# Designing a minibinder for bacterial single-stranded DNA-binding protein

The target is bacterial single-stranded DNA-binding protein.

Target sequence: MASLNKVILIGNLGKDPEVKYLPSGIKLAKFSIATSERYKKGENWEEKTEWHNIVSFGKIAERAGDILKKGTSVYLEGRISTNAWETETGEKRHRTEIIASNLMALANRKEFQQETSGNEMSQPPMQQTVSEPPVDSVNDIDDDLPF

Starting binder: DIIEELIRQLEELIREIEERMAAQQQSQQTSRRNRSATQRMYQQLLQQLYSLLQQLYEMQQEGGDDGDYDEDELEDEAERVLYYQYFMYEELED

Predicted starting complex, target first:
Amino acid sequence: MASLNKVILIGNLGKDPEVKYLPSGIKLAKFSIATSERYKKGENWEEKTEWHNIVSFGKIAERAGDILKKGTSVYLEGRISTNAWETETGEKRHRTEIIASNLMALANRKEFQQETSGNEMSQPPMQQTVSEPPVDSVNDIDDDLPF
Amino acid sequence: DIIEELIRQLEELIREIEERMAAQQQSQQTSRRNRSATQRMYQQLLQQLYSLLQQLYEMQQEGGDDGDYDEDELEDEAERVLYYQYFMYEELED
Repeated sequence: MASLNKVILIGNLGKDPEVKYLPSGIKLAKFSIATSERYKKGENWEEKTEWHNIVSFGKIAERAGDILKKGTSVYLEGRISTNAWETETGEKRHRTEIIASNLMALANRKEFQQETSGNEMSQPPMQQTVSEPPVDSVNDIDDDLPF
Repeated sequence: DIIEELIRQLEELIREIEERMAAQQQSQQTSRRNRSATQRMYQQLLQQLYSLLQQLYEMQQEGGDDGDYDEDELEDEAERVLYYQYFMYEELED
């Protein structure tokens, strides 16, 4: 019958992409994306995190190297490929990778983290931004000149 | 010509595998058992690469020498060539 091999992910990178070149001269980028699910088990919520190994080539690898960094949220499309082989000691290995066909950075989470404490909540948010109590004392002109 | 370039790259990859298989047979650094496992893996790769090469030849015959091919299929085949090259140079060295 007909078949389909398609993967769609939204998640975050665990490290900066590793960028190299193939002997053909084509750019290669490797990275991992974490996805997490929350689910209720009994009375508690639990979280399951899955890591996905991504490989990309050519212009997609260039984009990955240009726009992705540790922590970046990314939307990705690709196909899954699994290889199995034996090592020189006879150990069987399996490796599943996703070959990216499209990717797109979503939001830069580091810029939104407010690098302050970490006890954020959703709402805070704006409080350190909106309140310019004495505007001229916090962010005025070139320091604190009214102008 | 894109298909001709893909065929050339695939033939070079096949040649590289055959050279590694020959070097593996002569190596004194690996045990006989490990050499057999590696040879089986290379043989499986060669089988897949020859199948891909056959598909490229068929695409070339259907479209002649110009580019009247199914573009989606051509992109899929090119990606496969790149993936096998990546697999040989990055994954197998682990």

All structures and outcomes here are computed by a prediction model, not measured, and real binding may differ.

## The binder's third helix

Problem: The starting binder, our current lead, has no reliable pose on the target. Imagine swapping its glutamate 79 to threonine and tyrosine 86 to leucine, both in helix 3. How would affinity compare?

Solution: Predicted affinity is lower. With neither design placed reliably, contacts cannot say why.

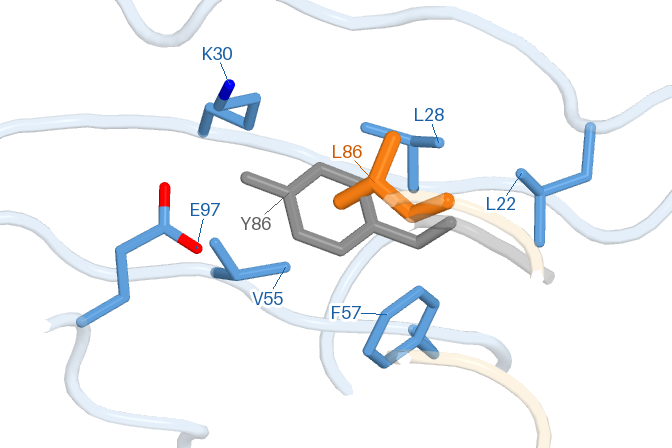
Tyrosine 86 to leucine near target Lys30, Phe57 and Glu97, with the old side chain gray, the new one orange and target residues blue. Dashes in these pictures mark polar contacts in a single prediction; the text follows the consensus of the predictions, so the two can differ.

Problem: You need at least the current lead's affinity. Does glutamate 90 to arginine, with aspartate 94 to leucine at the chain's end, clear that bar?

Solution: No, it is predicted to fall short, again without a pose to interpret.

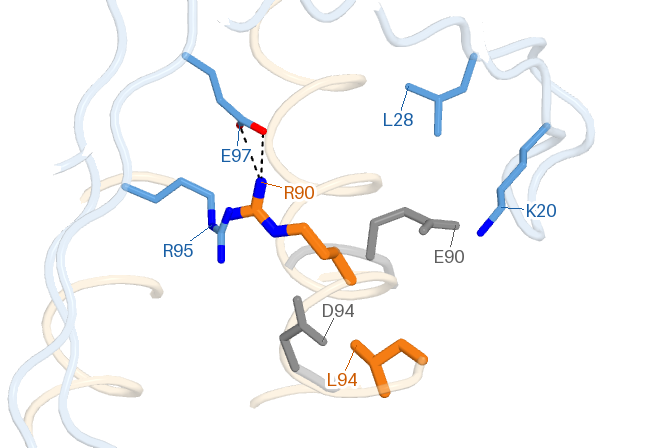
Glutamate 90 to arginine and aspartate 94 to leucine, near target Lys20, Arg95 and Glu97.

Problem: How does a mutant with glutamate 79 to aspartate, leucine 82 to aspartate and glutamate 91 to arginine compare?

Solution: It trails in predicted affinity, and its placement remains uncertain.

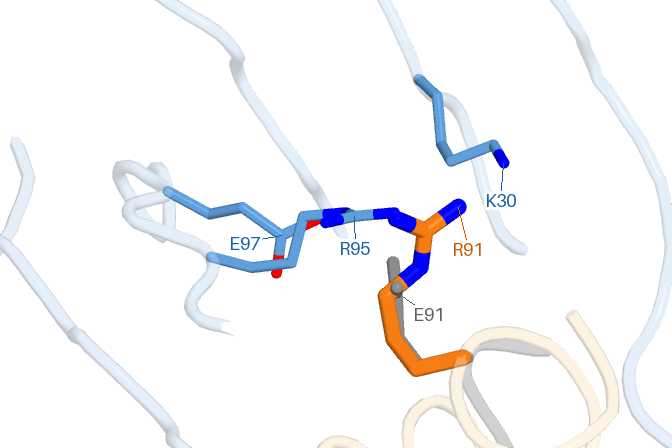
Glutamate 91 to arginine, near target Lys30, Arg95 and Glu97.

Problem: Are glutamine 9 to asparagine in helix 1, glutamine 85 to tryptophan and phenylalanine 87 to tyrosine likely to strengthen binding?

Solution: No, they probably weaken it. The model still finds no dependable pose.

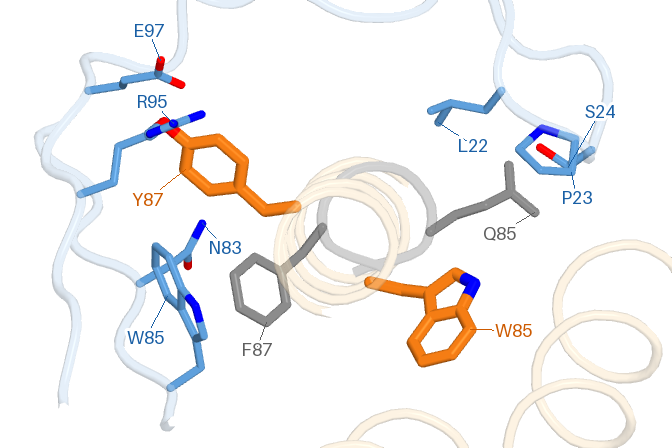
Phenylalanine 87 to tyrosine and glutamine 85 to tryptophan, near target Leu22, Asn83 and Trp85.

## Helices 2 and 3 along the interface

Problem: True or false: asparagine 34 to lysine in helix 2, with glutamate 79 to asparagine, would boost affinity.

Solution: True, predicted affinity rises, and this becomes the current lead. A credible pose appears, with Lys34 against target Glu88 and Asn79 grazing target Phe57 and Ile99 through Ser101. Adding a positive charge beside an acid may help, as may removing a charge from a largely nonpolar patch.

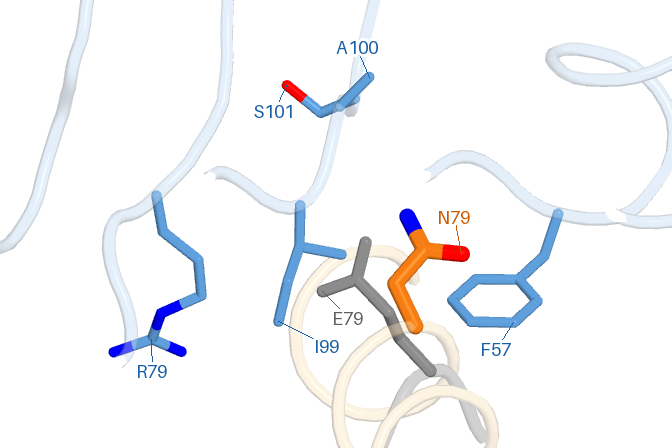
Glutamate 79 to asparagine, near target Phe57, Ile99 and Ser101.

Problem: Imagine glutamine 44 to phenylalanine, glutamine 48 to leucine, aspartate 76 to tyrosine and leucine 82 to tyrosine. The glutamines only brush the target, Asp76 forms a salt bridge with target Arg79, and Leu82 rests on target Ile26 and Phe57. How would affinity compare?

Solution: It is predicted to be lower, and the pose becomes unreliable. Losing the charge pair or crowding leucine's hydrophobic site could be responsible.

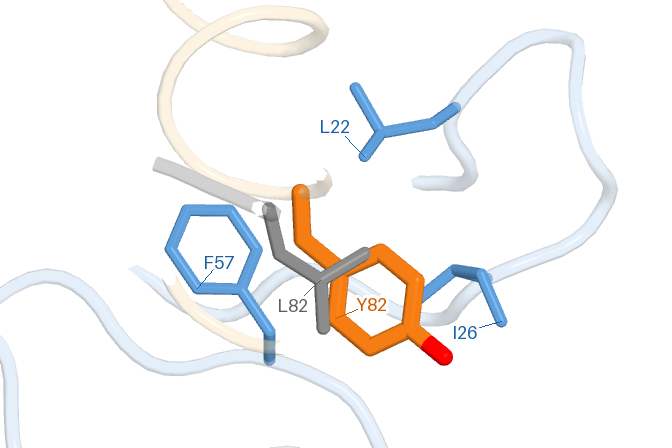
Leucine 82 to tyrosine, near target Leu22, Ile26 and Phe57.

Problem: Binder Gln44 skims target Ala84, while Glu91 pairs with target Lys30 and Arg95 but lies near target Glu97. Does glutamine 44 to asparagine, with glutamate 91 to leucine, at least equal the current lead?

Solution: Yes, it roughly matches in the prediction, so the lead stays. Asn44 makes no lasting contact, and Leu91 leans on target Arg95. Relief from charge repulsion may offset the lost salt bridges.

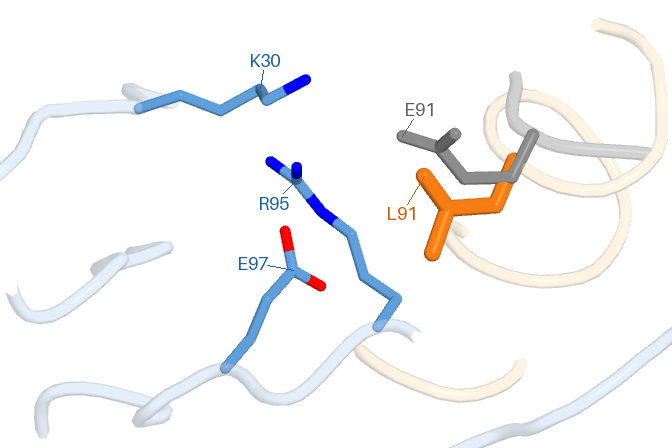
Glutamate 91 to leucine, near target Lys30, Arg95 and Glu97.

Problem: Consider arginine 33 to aspartate, glutamine 85 to glycine and tyrosine 86 to phenylalanine. Arg33 has no stable contact and Gln85 grazes target Leu22. Tyr86 hydrogen-bonds to target Lys30 and Glu97 and lies against Val55 and Phe57. How does this mutant compare?

Solution: It falls far short in the model, with no trustworthy pose. Phenylalanine lacks tyrosine's hydrogen-bonding hydroxyl, and glycine tends to loosen helices, so either could contribute.

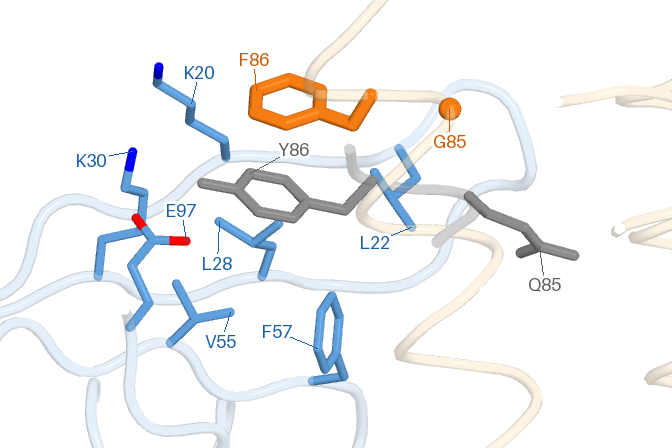
Tyrosine 86 to phenylalanine and glutamine 85 to glycine, near target Leu22, Lys30 and Glu97.

Problem: Binder Lys34 touches target Glu88, and Glu90 pairs with target Lys20. Tyr83 covers target Val55, Phe57 and Ile99 and hydrogen-bonds to Asn83 and Glu97. Are arginine 33 to lysine, lysine 34 to threonine, tyrosine 83 to aspartate and glutamate 90 to serine likely to strengthen binding?

Solution: No, predicted binding is much weaker and the pose dissolves. Trading a ring for an acid beside hydrophobic residues and target Glu97 is a plausible cause, though the swaps cannot be separated.

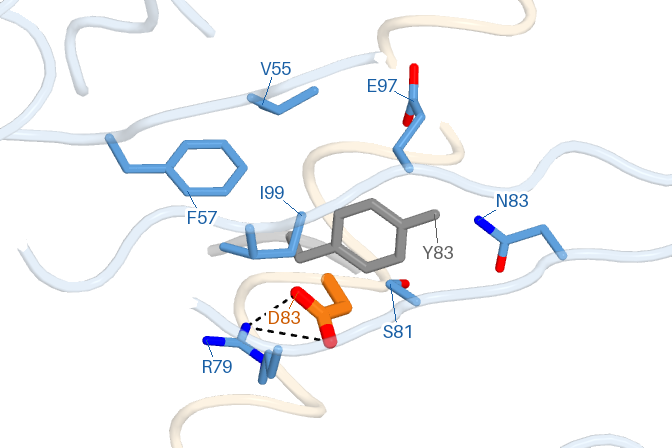
Tyrosine 83 to aspartate, near target Val55, Phe57, Glu97 and Ile99.

## Binder residues facing the target's strands and loops

Problem: Binder Gln9 has no regular partner, Arg80 sits against target Arg79, Gln85 grazes target Leu22, and Phe87 rests on target Asn83 and Trp85. True or false: glutamine 9 to phenylalanine, arginine 80 to glutamine, glutamine 85 to glutamate and phenylalanine 87 to isoleucine would boost affinity.

Solution: True, predicted affinity climbs, and all four carry forward. Phe9 meets target Ser24, and Glu85 hydrogen-bonds to that serine's side chain and backbone, while Gln80 and Ile87 touch only lightly. The new bonds and the removal of repulsion between arginines probably help.

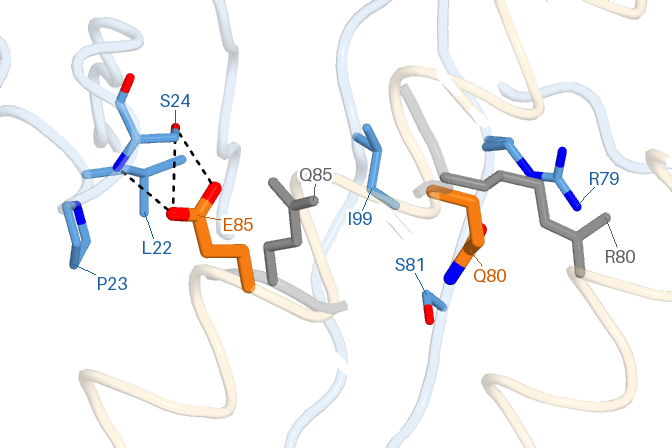
Glutamine 85 to glutamate and arginine 80 to glutamine, near target Leu22, Ser24 and Arg79.

Problem: Imagine methionine 41 to arginine and leucine 92 to glutamine. Met41 lies on target Trp85, and Leu92 has no consistent contact. How would affinity compare?

Solution: It is predicted to be higher, making this the current lead. Both new residues meet target Trp85, whose ring can stack with their flat polar groups. That may outweigh the loss of several polar contacts elsewhere, including those to target Arg95.

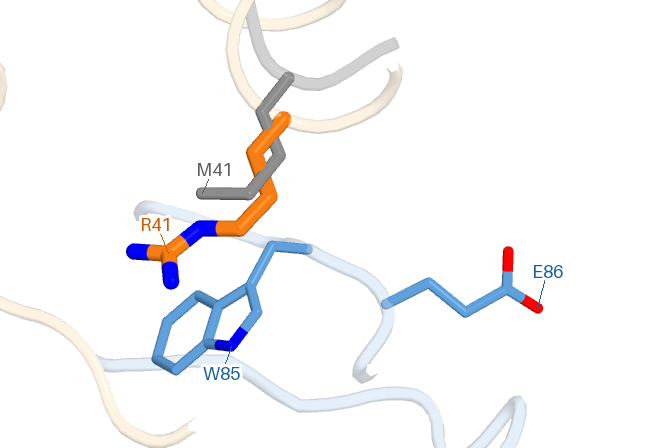
Methionine 41 to arginine, near target Trp85 and Glu86.

Problem: Binder Ile87 touches target Asn83, and Glu93 brushes target Trp85 and Arg93. Does isoleucine 87 to tyrosine, with glutamate 93 to arginine, at least equal the current lead?

Solution: No, it is predicted to fall short. Tyr87 keeps the contact, but binder Arg93 lands near target Arg95. Their repulsion may outweigh hydrogen bonds regained elsewhere.

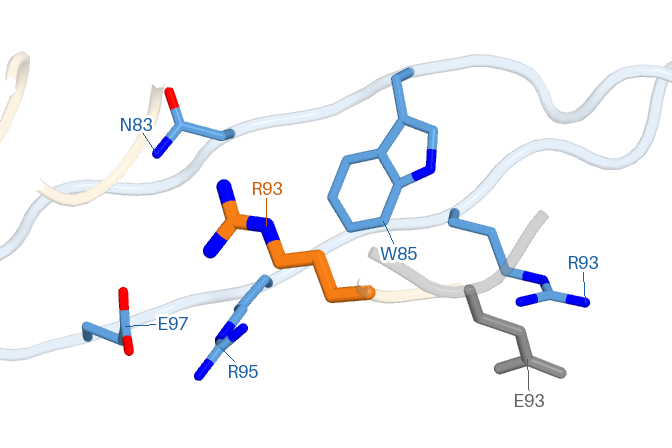
Glutamate 93 to arginine, near target Trp85, Arg93 and Arg95.

Problem: How does arginine 41 to proline, with glutamate 85 to glutamine, compare? Arg41 lies on target Trp85, and Glu85 nestles against target Leu22 through Ser24.

Solution: It trails the current lead in predicted affinity. Pro41 still reaches the tryptophan but may distort helix 2. Gln85 loses the bond to target Ser24's backbone, perhaps because an amide accepts hydrogen bonds less strongly than a carboxylate.

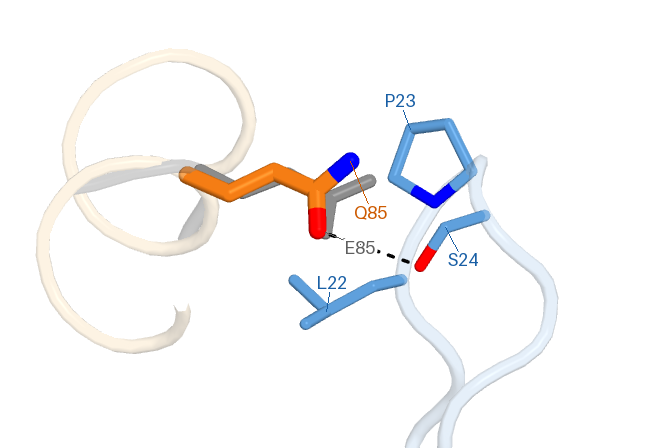
Glutamate 85 to glutamine, near target Leu22, Pro23 and Ser24.

## Helix 1, the middle of helix 3 and nearby positions

Problem: Binder Ile2 and Glu5 have no steady partners, and Ile87 touches target Asn83. Are isoleucine 2 to arginine, glutamate 5 to arginine and isoleucine 87 to leucine likely to strengthen binding?

Solution: Yes, the model favors them, and they join the current lead despite some lost packing elsewhere. Both arginines meet target Phe147, and Leu87 retains its predecessor's contact. Positive charge plausibly suits the target's acidic tail, and leucine generally suits helices better than isoleucine.

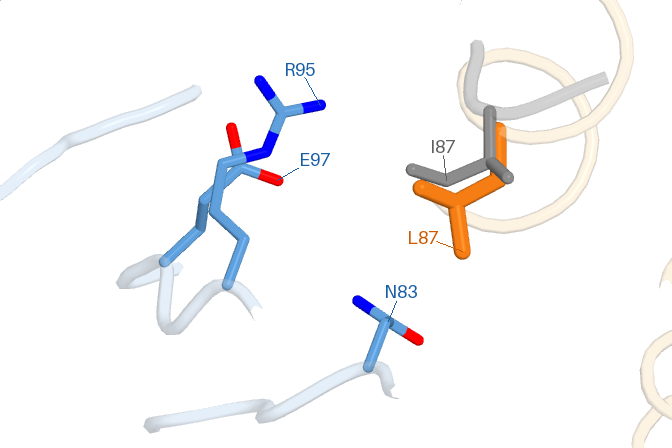
Isoleucine 87 to leucine, near target Asn83, Arg95 and Glu97.

Problem: Binder Gln44 now hydrogen-bonds to target Ala84's backbone, Tyr86 bonds to target Lys30 and Glu97, and Leu87 touches target Asn83. True or false: glutamine 44 to leucine, tyrosine 86 to threonine and leucine 87 to histidine would boost affinity.

Solution: False, predicted affinity drops sharply, leaving no reliable pose. Leucine's side chain cannot hydrogen-bond, and threonine is probably too short to replace tyrosine.

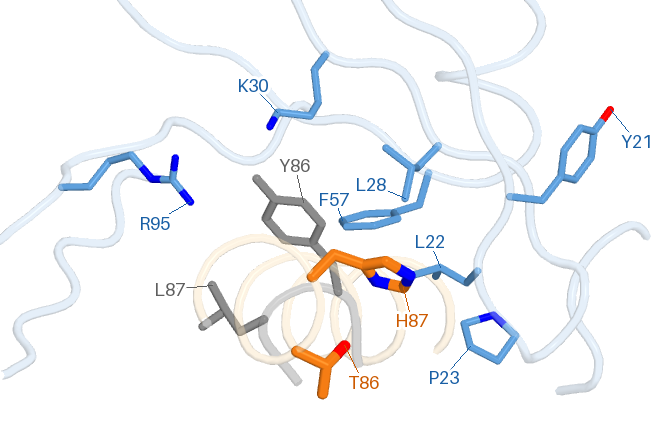
Tyrosine 86 to threonine and leucine 87 to histidine, overlaid on the earlier pose near target Lys30, Phe57 and Arg95.

Problem: Imagine asparagine 79 to glycine and tyrosine 86 to isoleucine. Asn79 skims target Phe57, Ile99 and Ala100, while Tyr86 joins target Lys30, Phe57 and Glu97. How would affinity compare?

Solution: It is predicted to be far lower. The binder shifts pose, with Ile86 on target Pro23 and Gly79 grazing target Leu22, Ile26 and Phe57. This suggests Tyr86 anchors the binder, although glycine may share the blame.

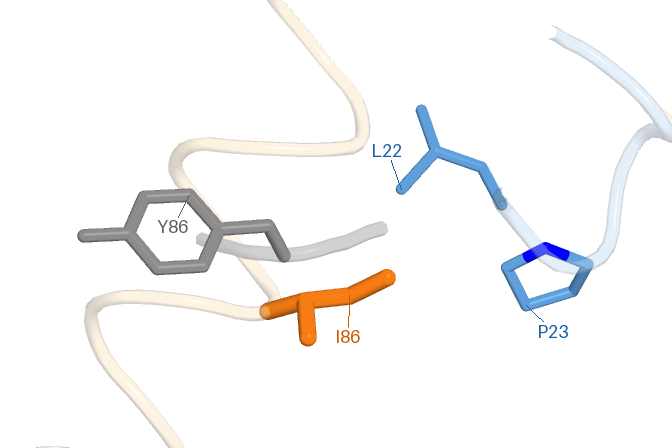
Tyrosine 86 to isoleucine, with the old binder overlaid on the new pose near target Leu22 and Pro23.

Problem: Binder Arg2 touches target Phe147, and Leu82 sits among target Leu22, Ile26, Phe57 and Phe147. Does arginine 2 to phenylalanine, with leucine 82 to isoleucine, at least equal the current lead?

Solution: No, it falls short in the prediction. Both new residues reach target Leu145, and Arg5 gains a salt bridge to target Asp142, but Ile82 loses target Leu22 and Phe147. Its different branching may fit less well.

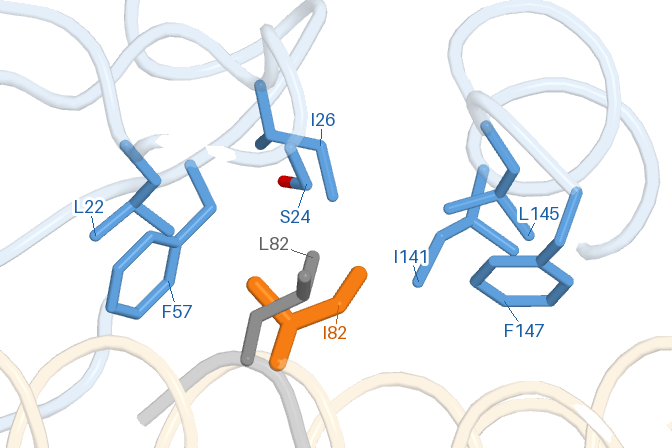
Leucine 82 to isoleucine, near target Leu22, Ile26, Phe57 and Phe147.

Problem: Consider threonine 30 to isoleucine and glycine 67 to asparagine in the binder's loops, plus tyrosine 89 to alanine and glutamate 91 to valine. Only Tyr89 steadily touches the target, at Pro23. How does this mutant compare?

Solution: It outperforms the current lead in the model and is kept. Ala89 still meets target Pro23, while the other three make no lasting contact. Elsewhere, Phe9, Arg41 and Glu85 gain packing on target Ile26, Trp85 and Pro23, respectively. The smaller alanine may allow closer seating, but the contacts do not settle the cause.

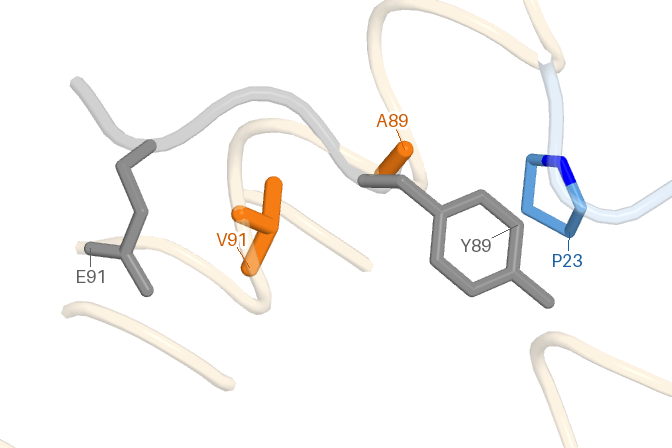
Tyrosine 89 to alanine and glutamate 91 to valine, with target Pro23.

## What this target wants

That last mutant is the best overall, with a confidently modelled interface and far better predicted binding than the start.

Final binder: DRIERLIRFLEELIREIEERMAAQQQSQQISRRKRSATQRRYQQLLQQLYSLLQQLYEMQQEGGDDNDYDEDELEDEANQVLYYEYLMAEVQED

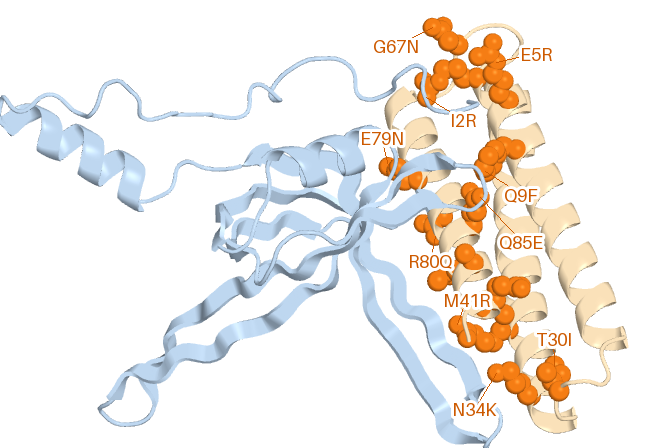
The final complex, with the target pale blue, the binder pale orange and side chains changed from the start as orange spheres.

Because every mutant combines swaps, individual preferences are inferences. The predictions favor an interface built on helix 3, with tyrosines at 83 and 86 packing on target Phe57 and hydrogen-bonding to target Glu97. They favor leucine at 82 among target Leu22, Ile26, Phe57 and Phe147, glutamate at 85 to grip target Ser24, and glutamate at 90 to pair with target Lys30 and Arg95. Alanine suffices at 89, and leucine suits 87.

On the flanks, binder Arg5, Leu6 and Phe9 gather around target Phe147. Arg33 and Lys34 meet target Glu88, Arg41 lies on target Trp85, and Gln44 bonds to target Ala84's backbone.

The predictions argue against replacing either tyrosine, reshaping Leu82, putting glycine or proline in the contacting helices, or placing positive charge beside target Arg79 or Arg95.